The target is the 16S rRNA (guanine(966)-N(2))-methyltransferase RsmD from a Gammaproteobacteria bacterium.

Target sequence: MELPLPVPVAQRNRPVGSRADGRIRIIGGKWKGRKLDVADRPGLRPSMDRVRETLFAWLGGDVVDRRVLDLFAGTGALSFEALSRGAASAPLIERDRAAAGVLKAAATRLGANCRVHVASAPQWVRRQREWHWDLVFVDPPFDTRLGAETLGLLRGRDVLVYFEEADAGTRGGRDADTEDLPGWETLRESRAGACRFRLLRPAGAVARLAPVPGRC

Starting minibinder sequence: DEEEEELFDKYFDALASYTYDALEELEEEGKFSEDEEGEEKEEDVMIDLTLELVRVMVDYLDQGPDINDEEDYDEFLEFLDKAVKKFKKRVRQ

The predicted pose of the binder on its target:
């Protein structure tokens, strides 16, 4: 299968988000405007620009020097954005080999301080003998079981968690099962399109990892 | 697993080498101007070639090559070489 020829990026007014030569662009930081590769794999969807803009507005300068862990890296949009804005490191966990290859290529092209691991996120987390990360991205595919499982594995750790899940499009009352996140407190929450996303901290935590209030 | 990750890394390193060599050759042929437009074209070309070569690598890895089998590795390199040559023809047109 042949890839399409490169298309000029003169169309600055088109939404970034994925499809018609709509390669994702890093929104801010030292790599602002740089393109990310998108593997054409089933179920691999980049985060919307609005989602990334909102998350990094919530984090503000608190992202600087964070040790990020991206457990469902996908296109890498969240982690490359974090690194662009000053995160210290961001290991990328991705089970899909094609997506992982694209991630490694992007990391190499950017000179990014991140390792790409071809692995299942729950299994990868269970293998860790020591814990080195204080900001964790949990953006699983539409299987909410993986989200809940992963949050369960992270319980008890002193980490800030970004959790993204499908918003079923049902207004009001859908997905009541995902409203209760045992062991976690919601610091921020928003929705965009078919996506619901939250910034979480451990329940009962002293404000060790709470973001310094920016403005959202 | 650890062995699968090691195999992936080994094959990716070859992919990266072929990608950079091809881009260097195209740059020496004057395919990318030194201004912002040329830098954007080079990035687009790198991305497109990367996507093609990742597909070659994944297709080959799905065949279950042995990390210690040099014939498997050499065959993979032949597939990379063919893909790069085909890609360069399209860019030169």
């Amino acid at each position: 299968m042949e890839l399409p020829l490169p298309v000029p990026v003169a169309q600055r007014n088109r939404p970034v988000g994925s499809r018609a030569d709509g390669r994702i662009r890093i929104i801010g930081g030292k790599w602002k405007g740089r393109k990310l590769d998108v593997a054409d794999r089933p179920g691999l969807r980049p985060s919307m620009d609005r989602v990334r803009e909102t998350l990094f507005a919530w984090l503000g300068g608190d992202v600087v020097d964070r040790r990020v862990l991206d457990l469902f890296a996908g296109t890498g949009a969240l982690s490359f954005e974090a690194l662009s804005r000053g995160a210290a490191s961001a290991p990328l966990i991705e089970r899909d080999r094609a997506a992982a290859g694209v991630l490694k290529a992007a990391a190499t092209r950017l000179g990014a301080n991140c390792r790409v691991h071809v692995a299942s996120a729950p299994q990868w987390v269970r293998r860790q003998r020591e814990w080195h990360w204080d900001l964790v991205f949990v953006d699983p595919p539409f299987d909410t079981r993986l989200g809940a499982e992963t949050l369960g594995l992270l319980r008890g750790r002193d980490v800030l968690v970004y959790f993204e899940e499908a918003d079923a499009g049902t207004r009001g009352g859908r997905d009541a099962d995902t409203e209760d996140l045992p062991g976690w407190e919601t610091l921020r929450e928003s929705r965009a399109g078919a996506c619901r996303f939250r910034l979480l901290r451990p329940a009962g935590a002293v404000a060790r990892l709470a973001p310094v209030p920016g403005r959202c | 697993d650890e062995e699968e990750e090691e195999l992936f890394d080994k094959y990716f390193d070859a992919l990266a080498s072929y990608t950079y060599d091809a881009l260097e050759e195209l740059e020496e042929e004057g395919k990318f101007s030194e201004d912002e437009e040329g830098e954007e074209k080079e990035e687009d070309v790198m991305i497109d070639l990367t996507l093609e070569l990742v597909r070659v690598m994944v297709d080959y890895l799905d065949q279950g090559p042995d990390i210690n089998d040099e014939e498997d590795y050499d065959e993979f390199l032949e597939f990379l070489d063919k893909a790069v040559k085909k890609f360069k023809k399209r860019v030169r047109q």

Every structure and outcome here is a computed prediction, and no binding has been measured.

What happens when the binder's Phe8 goes to Lys, Glu43 to Asp and Asp62 to Gln? The result is a large predicted loss. In the starting design, Phe8 on helix 1 rests against the target's Arg97, Ala100, Lys104 and Val118. On helix 2, Glu43 forms salt bridges with target Arg34 and Arg109, and Asp62 with Arg97. The mutant cannot be placed reliably. Added positive charge and a lost acid plausibly suit this basic surface badly, but no single mutation can be blamed.

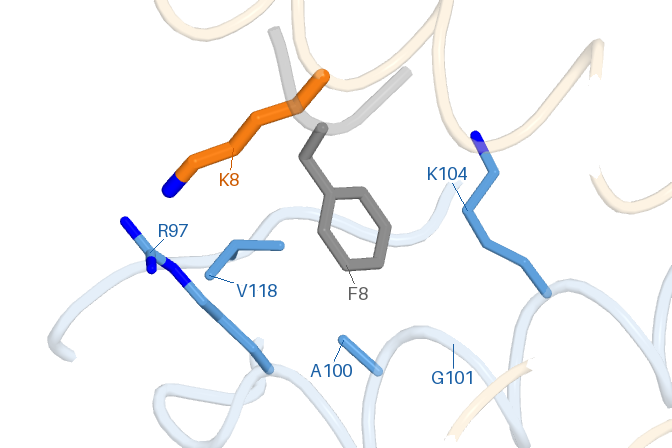
Phe8 to Lys is overlaid on the earlier pose, with the old side chain gray, the new one orange, and target residues including Arg97, Lys104 and Val118 blue. In every panel, a dashed line is a polar contact in that particular model; the text follows the consensus of the predictions, so the two can differ.

How does the binder fare with Phe8 to Val and Ile47 to Phe? Predicted affinity falls steeply. Ile47, on helix 2, had nestled among the target's Arg23, Lys35, Asp37 and Arg109, and now no dependable binding arrangement emerges. Valine may be too small to replace the ring at position 8, phenylalanine may fit poorly at 47, or both.

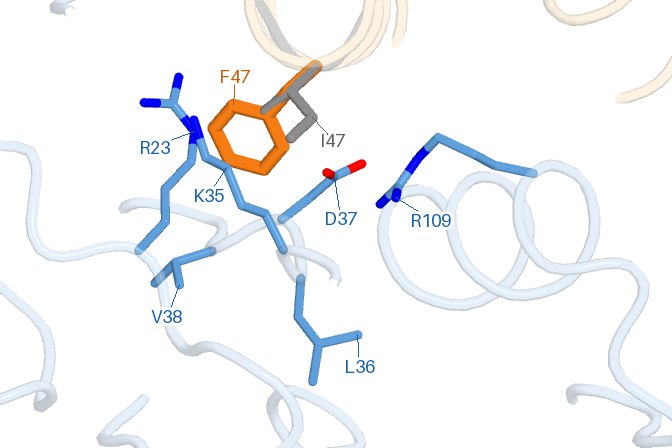
Ile47 to Phe is overlaid on the earlier pose near target Arg23, Lys35, Asp37 and Arg109.

What about Glu5 to Tyr, Asp9 to Gln and Val45 to Tyr? This mutant is a far poorer predicted binder, with an uncertain position on the target. On helix 1, Glu5 had hydrogen-bonded to target His117 and Asp9 had paired with target Lys104, while Val45 on helix 2 had no lasting contact. Losing the acids is a reasonable explanation, though a bulky ring at 45 could also matter.

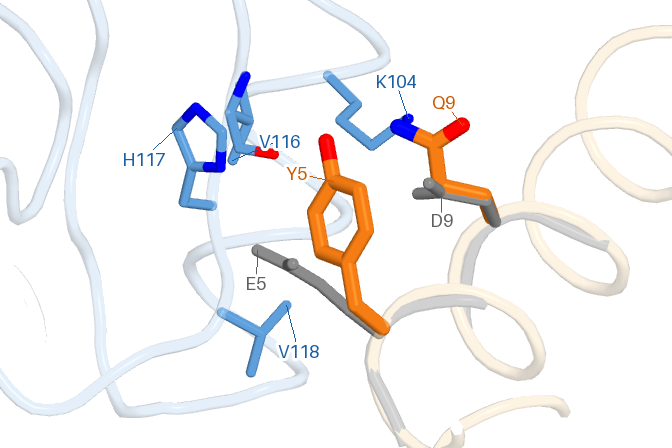
Glu5 to Tyr and Asp9 to Gln are overlaid on the earlier pose beside target Lys104 and His117.

What does Asp44 to Tyr do alone? It is expected to hurt badly. This helix 2 residue trades a salt bridge with target Lys35 for packing against target Arg23. The binder shifts, and its Glu40 loses salt bridges to the target's Arg25 and Lys35. A ring seems a poor substitute for a negative charge among these basic side chains.

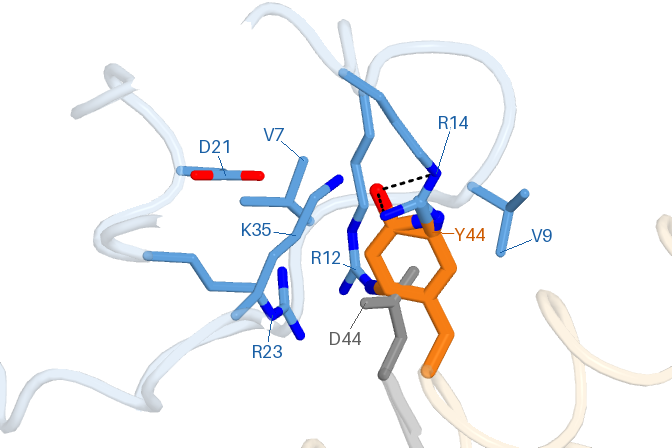
Asp44 to Tyr is shown with target Asp21, Arg23 and Lys35.

And Ile47 to Met? It brings a predicted gain, and this mutant becomes the incumbent. Methionine lies against target Arg23, Lys35 and Asp37, as isoleucine did, but leaves Arg109. As the pose shifts, the binder's Glu40 loses its salt bridges and its Thr50 draws back from target Ala105. A flexible, unbranched chain may settle more easily here, but the contacts do not explain the gain.

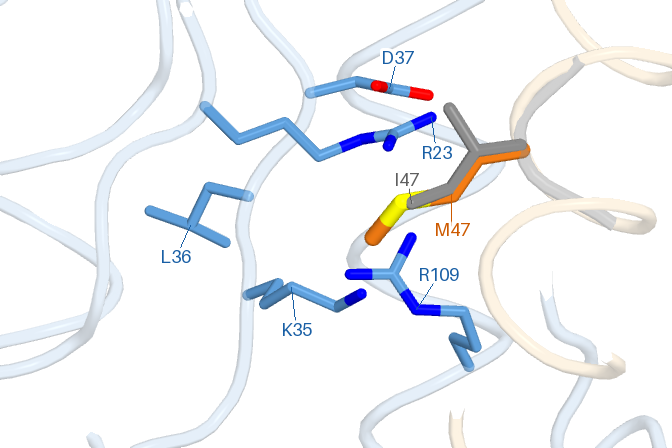
Ile47 to Met is shown near target Arg23, Lys35 and Asp37, with the old binder overlaid on the new pose.

What follows from Glu40 to Asp together with Arg55 to Trp? Predicted affinity rises, and both helix 2 mutations join Met47 in the incumbent. Where Glu40 only grazed target Lys35, the shorter aspartate makes a salt bridge and a backbone hydrogen bond with it. Arg55 had no stable partner, whereas tryptophan meets the target's Arg14, Arg41 and Ala98. In the adjusted pose, binder Glu43 also pairs with target Lys35. The better-placed acid, the new ring or the removal of a positive charge could each contribute.

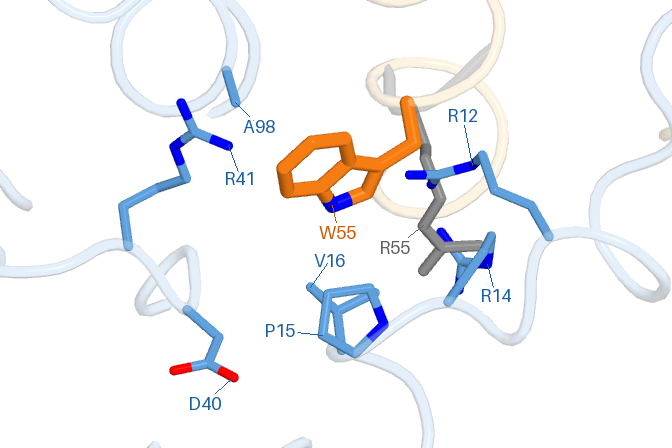
Arg55 to Trp is shown near target Arg14, Arg41 and Ala98, with the old binder overlaid on the new pose.

How do Glu5 to Arg and Glu75 to Ile compare with that design? They cause a large predicted loss, leaving no trustworthy pose. Glu5 had been bonded to target His117, while Glu75 on helix 3 had no regular contact. Reversing the charge at position 5 is the more obvious suspect, although an effect of Ile75 on the binder's fold cannot be excluded.

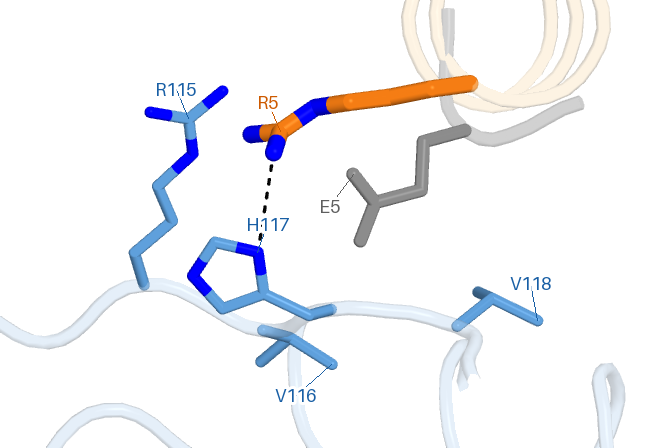
Glu5 to Arg is shown with target Arg115, Val116, His117 and Val118.

What if Met46 goes to Gln, Thr50 to Asn and Leu51 to Arg, all on helix 2? The mutant is a better predicted binder, and all three mutations are carried forward. Gln46 keeps methionine's contact with target Arg109, and Asn50 sits against target Ala105, which threonine only brushed. Arg51 exchanges leucine's contact with target Val16 for a salt bridge to target Asp37. Binder Glu43 also gains a hydrogen bond to the backbone of target Lys35, while losing its salt bridge there. Polar side chains may suit this charged region, but their separate shares are unknown.

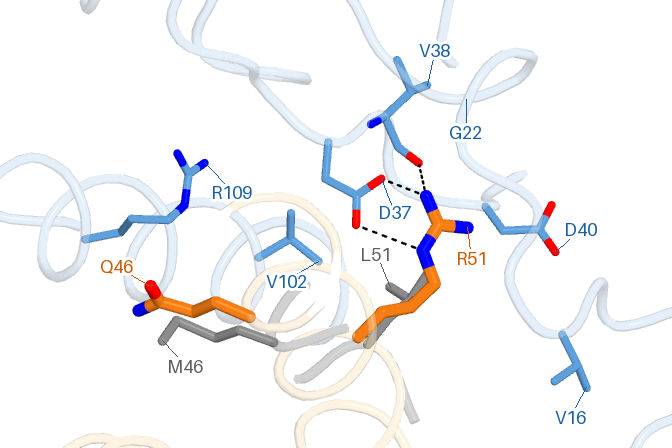
Leu51 to Arg and Met46 to Gln are shown with target Val16, Asp37 and Arg109.

What does Met47 to Ile, a return to the starting residue, do in this setting? Predicted affinity is essentially unchanged, and the incumbent keeps methionine. Isoleucine retains the target's Arg23, Lys35, Asp37 and Arg109 but misses Leu36, and the shifted pose gains some contacts while shedding others. Methionine's earlier advantage apparently depends on the surrounding residues.

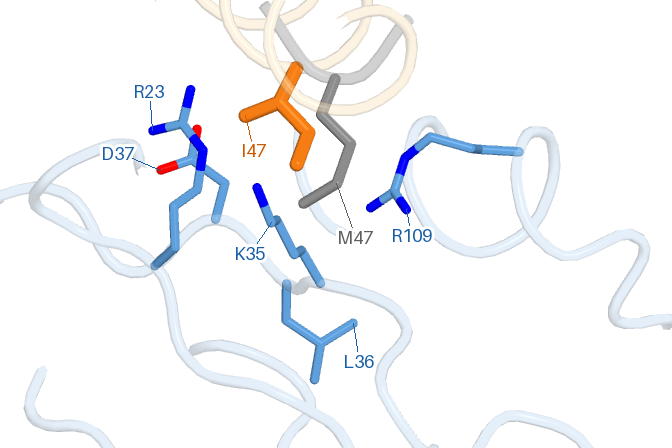
Met47 to Ile is shown with target Arg23, Lys35, Leu36, Asp37 and Arg109.

Where do Glu5 to Gln and Asp44 to Ser lead? They are expected to hurt severely, and the complex is no longer well defined. In the incumbent, Glu5 bonds to target His117 and Asp44 bridges target Arg23 and Lys35. Both replacements can form hydrogen bonds but are neutral, which suggests that charge matters at one or both positions.

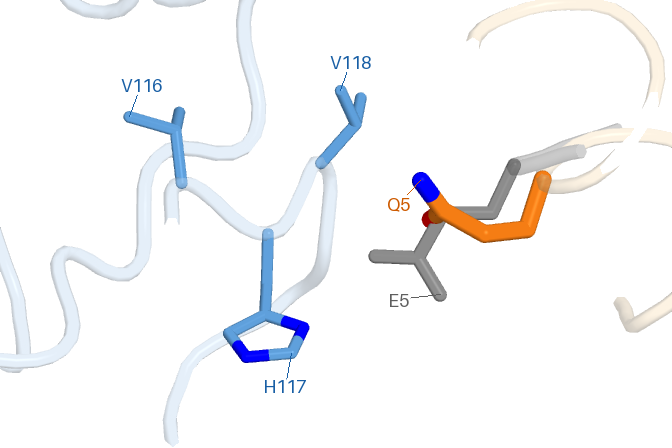
Glu5 to Gln is overlaid on the earlier pose beside target Val116, His117 and Val118.

What comes of Phe12 to Tyr, Glu43 to Asp and Asp44 to Tyr? Predicted affinity falls. On helix 1, Phe12 had lain against target Lys104 and Ala105, and tyrosine keeps the former while bonding to the latter's backbone. Asp43 preserves the salt bridges to target Arg34 and Arg109 but no longer reaches Lys35. Tyr44 touches target Arg23 and hydrogen-bonds to Lys35, without aspartate's salt bridges. The binder moves, and its Asp40 parts from target Arg25. The new hydrogen bonds seem not to repay the disruption of the acidic cluster.

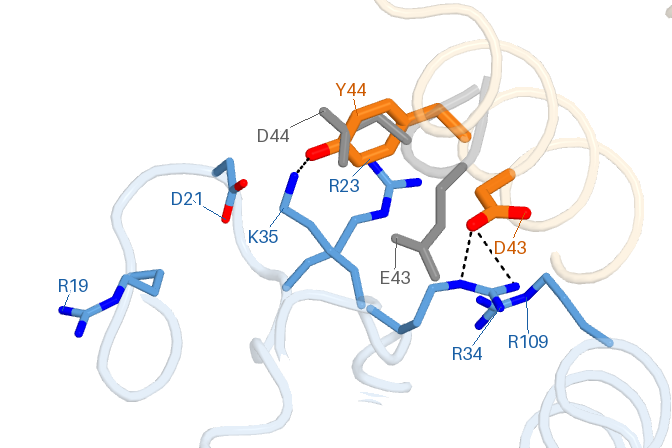
Glu43 to Asp and Asp44 to Tyr are shown with target Arg23, Arg34, Lys35 and Arg109.

How does helix 2 take Val54 to Ser, Trp55 to Glu and Gln63 to Val? The predicted loss is large. Val54 had fitted against the target's Ala98, Gly101 and Val102, which serine scarcely reaches. Glu55 gives up tryptophan's contact with target Arg14, and position 63 has no consistent partner before or after. Lost nonpolar packing is a likely cause, and an added acid does not necessarily find a partner even on a basic target.

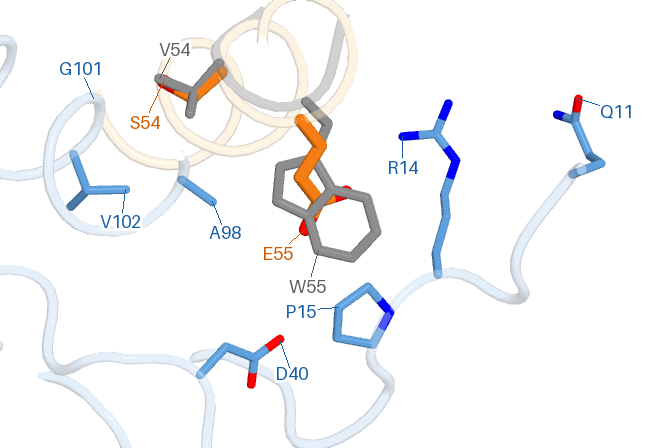
Trp55 to Glu and Val54 to Ser are shown with target Arg14, Ala98, Gly101 and Val102.

What is the effect of Arg51 to Leu by itself? Predicted affinity holds about level, so arginine stays. The salt bridge to target Asp37 disappears, and leucine merely skims target Val102. That bridge therefore looks dispensable, and the earlier gain may owe more to Gln46, Asn50 or both.

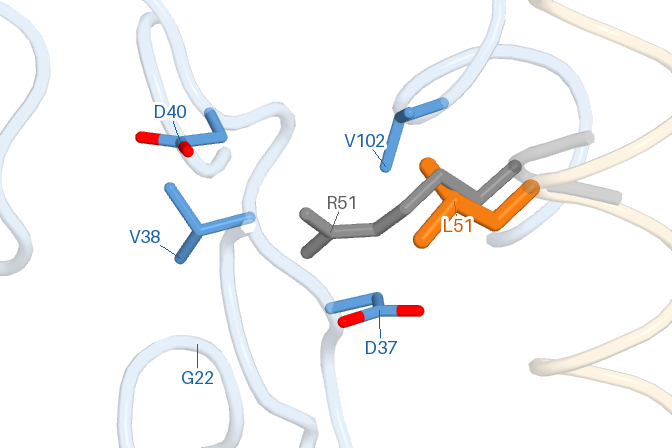
Arg51 to Leu is shown with target Asp37, Val38 and Val102.

What about Glu4 to Ala on helix 1 with Leu61 to Ala on helix 2? This mutant is a much poorer predicted binder. Both original residues make only glancing contact with target Arg97, which Ala61 keeps and Ala4 loses. Yet the pose changes: binder Asp40 loses its salt bridge to target Arg25 and its backbone bond to Lys35, and binder Trp55 leaves target Arg14. The local contacts do not account for so large an effect.

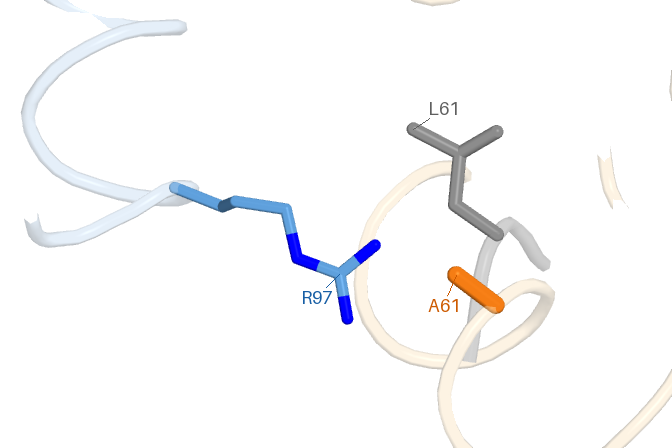
Leu61 to Ala is shown with target Arg97.

How does Arg51 to Tyr turn out? It is predicted to be roughly neutral, and the incumbent stands. In place of the salt bridge to target Asp37, tyrosine leans on the target's Arg19 and Val102 and hydrogen-bonds to the backbone of the target's own Asp40. With charged, aliphatic and aromatic residues faring alike, binder position 51 appears permissive.

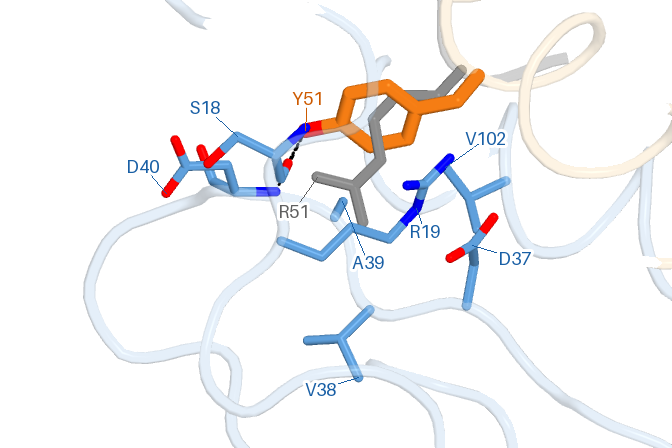
Arg51 to Tyr is shown with target Arg19, Asp37, Asp40 and Val102.

What happens with Met47 to Phe? The mutation is expected to hurt. The ring keeps most of methionine's neighbours, missing only target Leu36, but the binder shifts and its Asp40 loses its links to target Arg25 and Lys35. A rigid ring may be harder to accommodate than methionine or isoleucine, displacing the nearby acid.

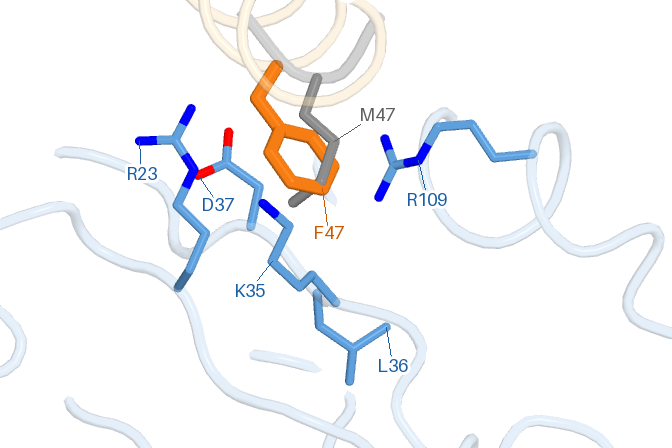
Met47 to Phe is shown with target Arg23, Lys35, Leu36, Asp37 and Arg109.

What do Glu5 to Arg and Val54 to Leu do together? Predicted affinity falls sharply, and the mutant finds no credible placement. The incumbent's Glu5 bonds to target His117, and its Val54 fits against target Ala98, Gly101 and Val102. Leucine might crowd that close approach between helices, but Arg5 also appeared in an earlier large loss, so leucine's own effect is unresolved.

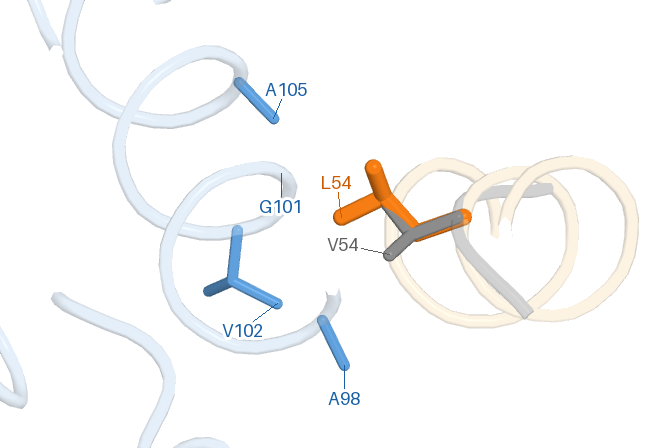
Val54 to Leu is overlaid on the earlier pose by target Ala98, Gly101, Val102 and Ala105.

And what of Trp55 to Tyr? It makes little difference to predicted affinity, so tryptophan remains. The pose adjusts, and the smaller ring rests on target Ala98 instead of Arg14. Either aromatic residue seems adequate, suggesting that the particular contact with Arg14 is not essential.

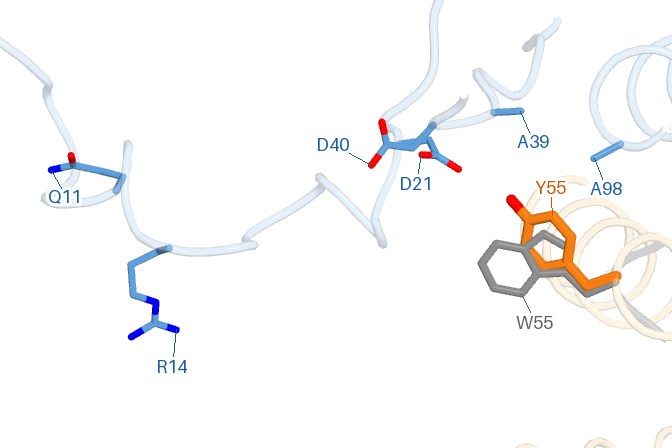
Trp55 to Tyr is shown with target Arg14 and Ala98.

The best design overall carries Glu40 to Asp, Met46 to Gln, Ile47 to Met, Thr50 to Asn, Leu51 to Arg and Arg55 to Trp. It is a far better predicted binder than the start, and its interface is modelled with confidence.

Final sequence: DEEEEELFDKYFDALASYTYDALEELEEEGKFSEDEEGEDKEEDVQMDLNRELVWVMVDYLDQGPDINDEEDYDEFLEFLDKAVKKFKKRVRQ

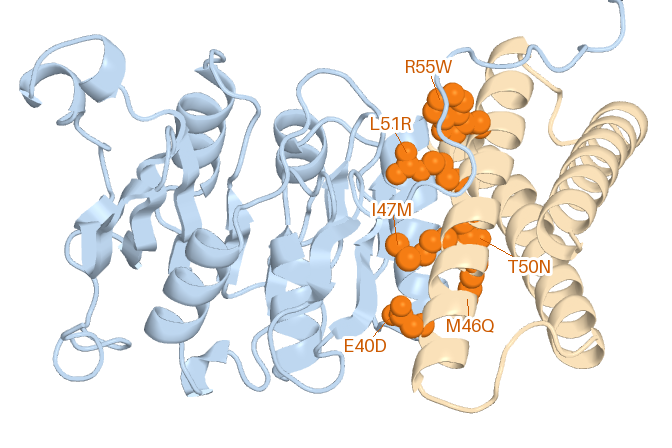
The whole final complex is shown with the target pale blue, the binder pale orange and the side chains that differ from the start as orange spheres.

The predictions favor a binder whose helix 2 presents acids to the target's Arg23, Arg25, Arg34, Lys35 and Arg109. The binder's Asp40, Glu43, Asp44 and Asp48 fill that role, with the clearest evidence at position 44, where tyrosine alone brings a large predicted loss. Among them, position 47 does best with methionine or isoleucine. Further along, the favored design has Gln46 and Asn50, a compact nonpolar Val54 against target Ala98, Gly101 and Val102, and tryptophan or tyrosine at 55. Its Val58 and Asp62 meet target Arg97, while position 51 accepts arginine, leucine or tyrosine.

On helix 1, the predictions favor keeping Glu5 by target His117, Asp9 by target Lys104, and Phe8 and Phe12 against the target helix that bears that lysine, although these were only changed in combinations. They argue against neutralizing or reversing the interface acids, placing rings at 44 or 47, and making 54 and 55 polar together. Even lightly engaged residues deserve care, since trimming the binder's Glu4 and Leu61 together is expected to hurt badly.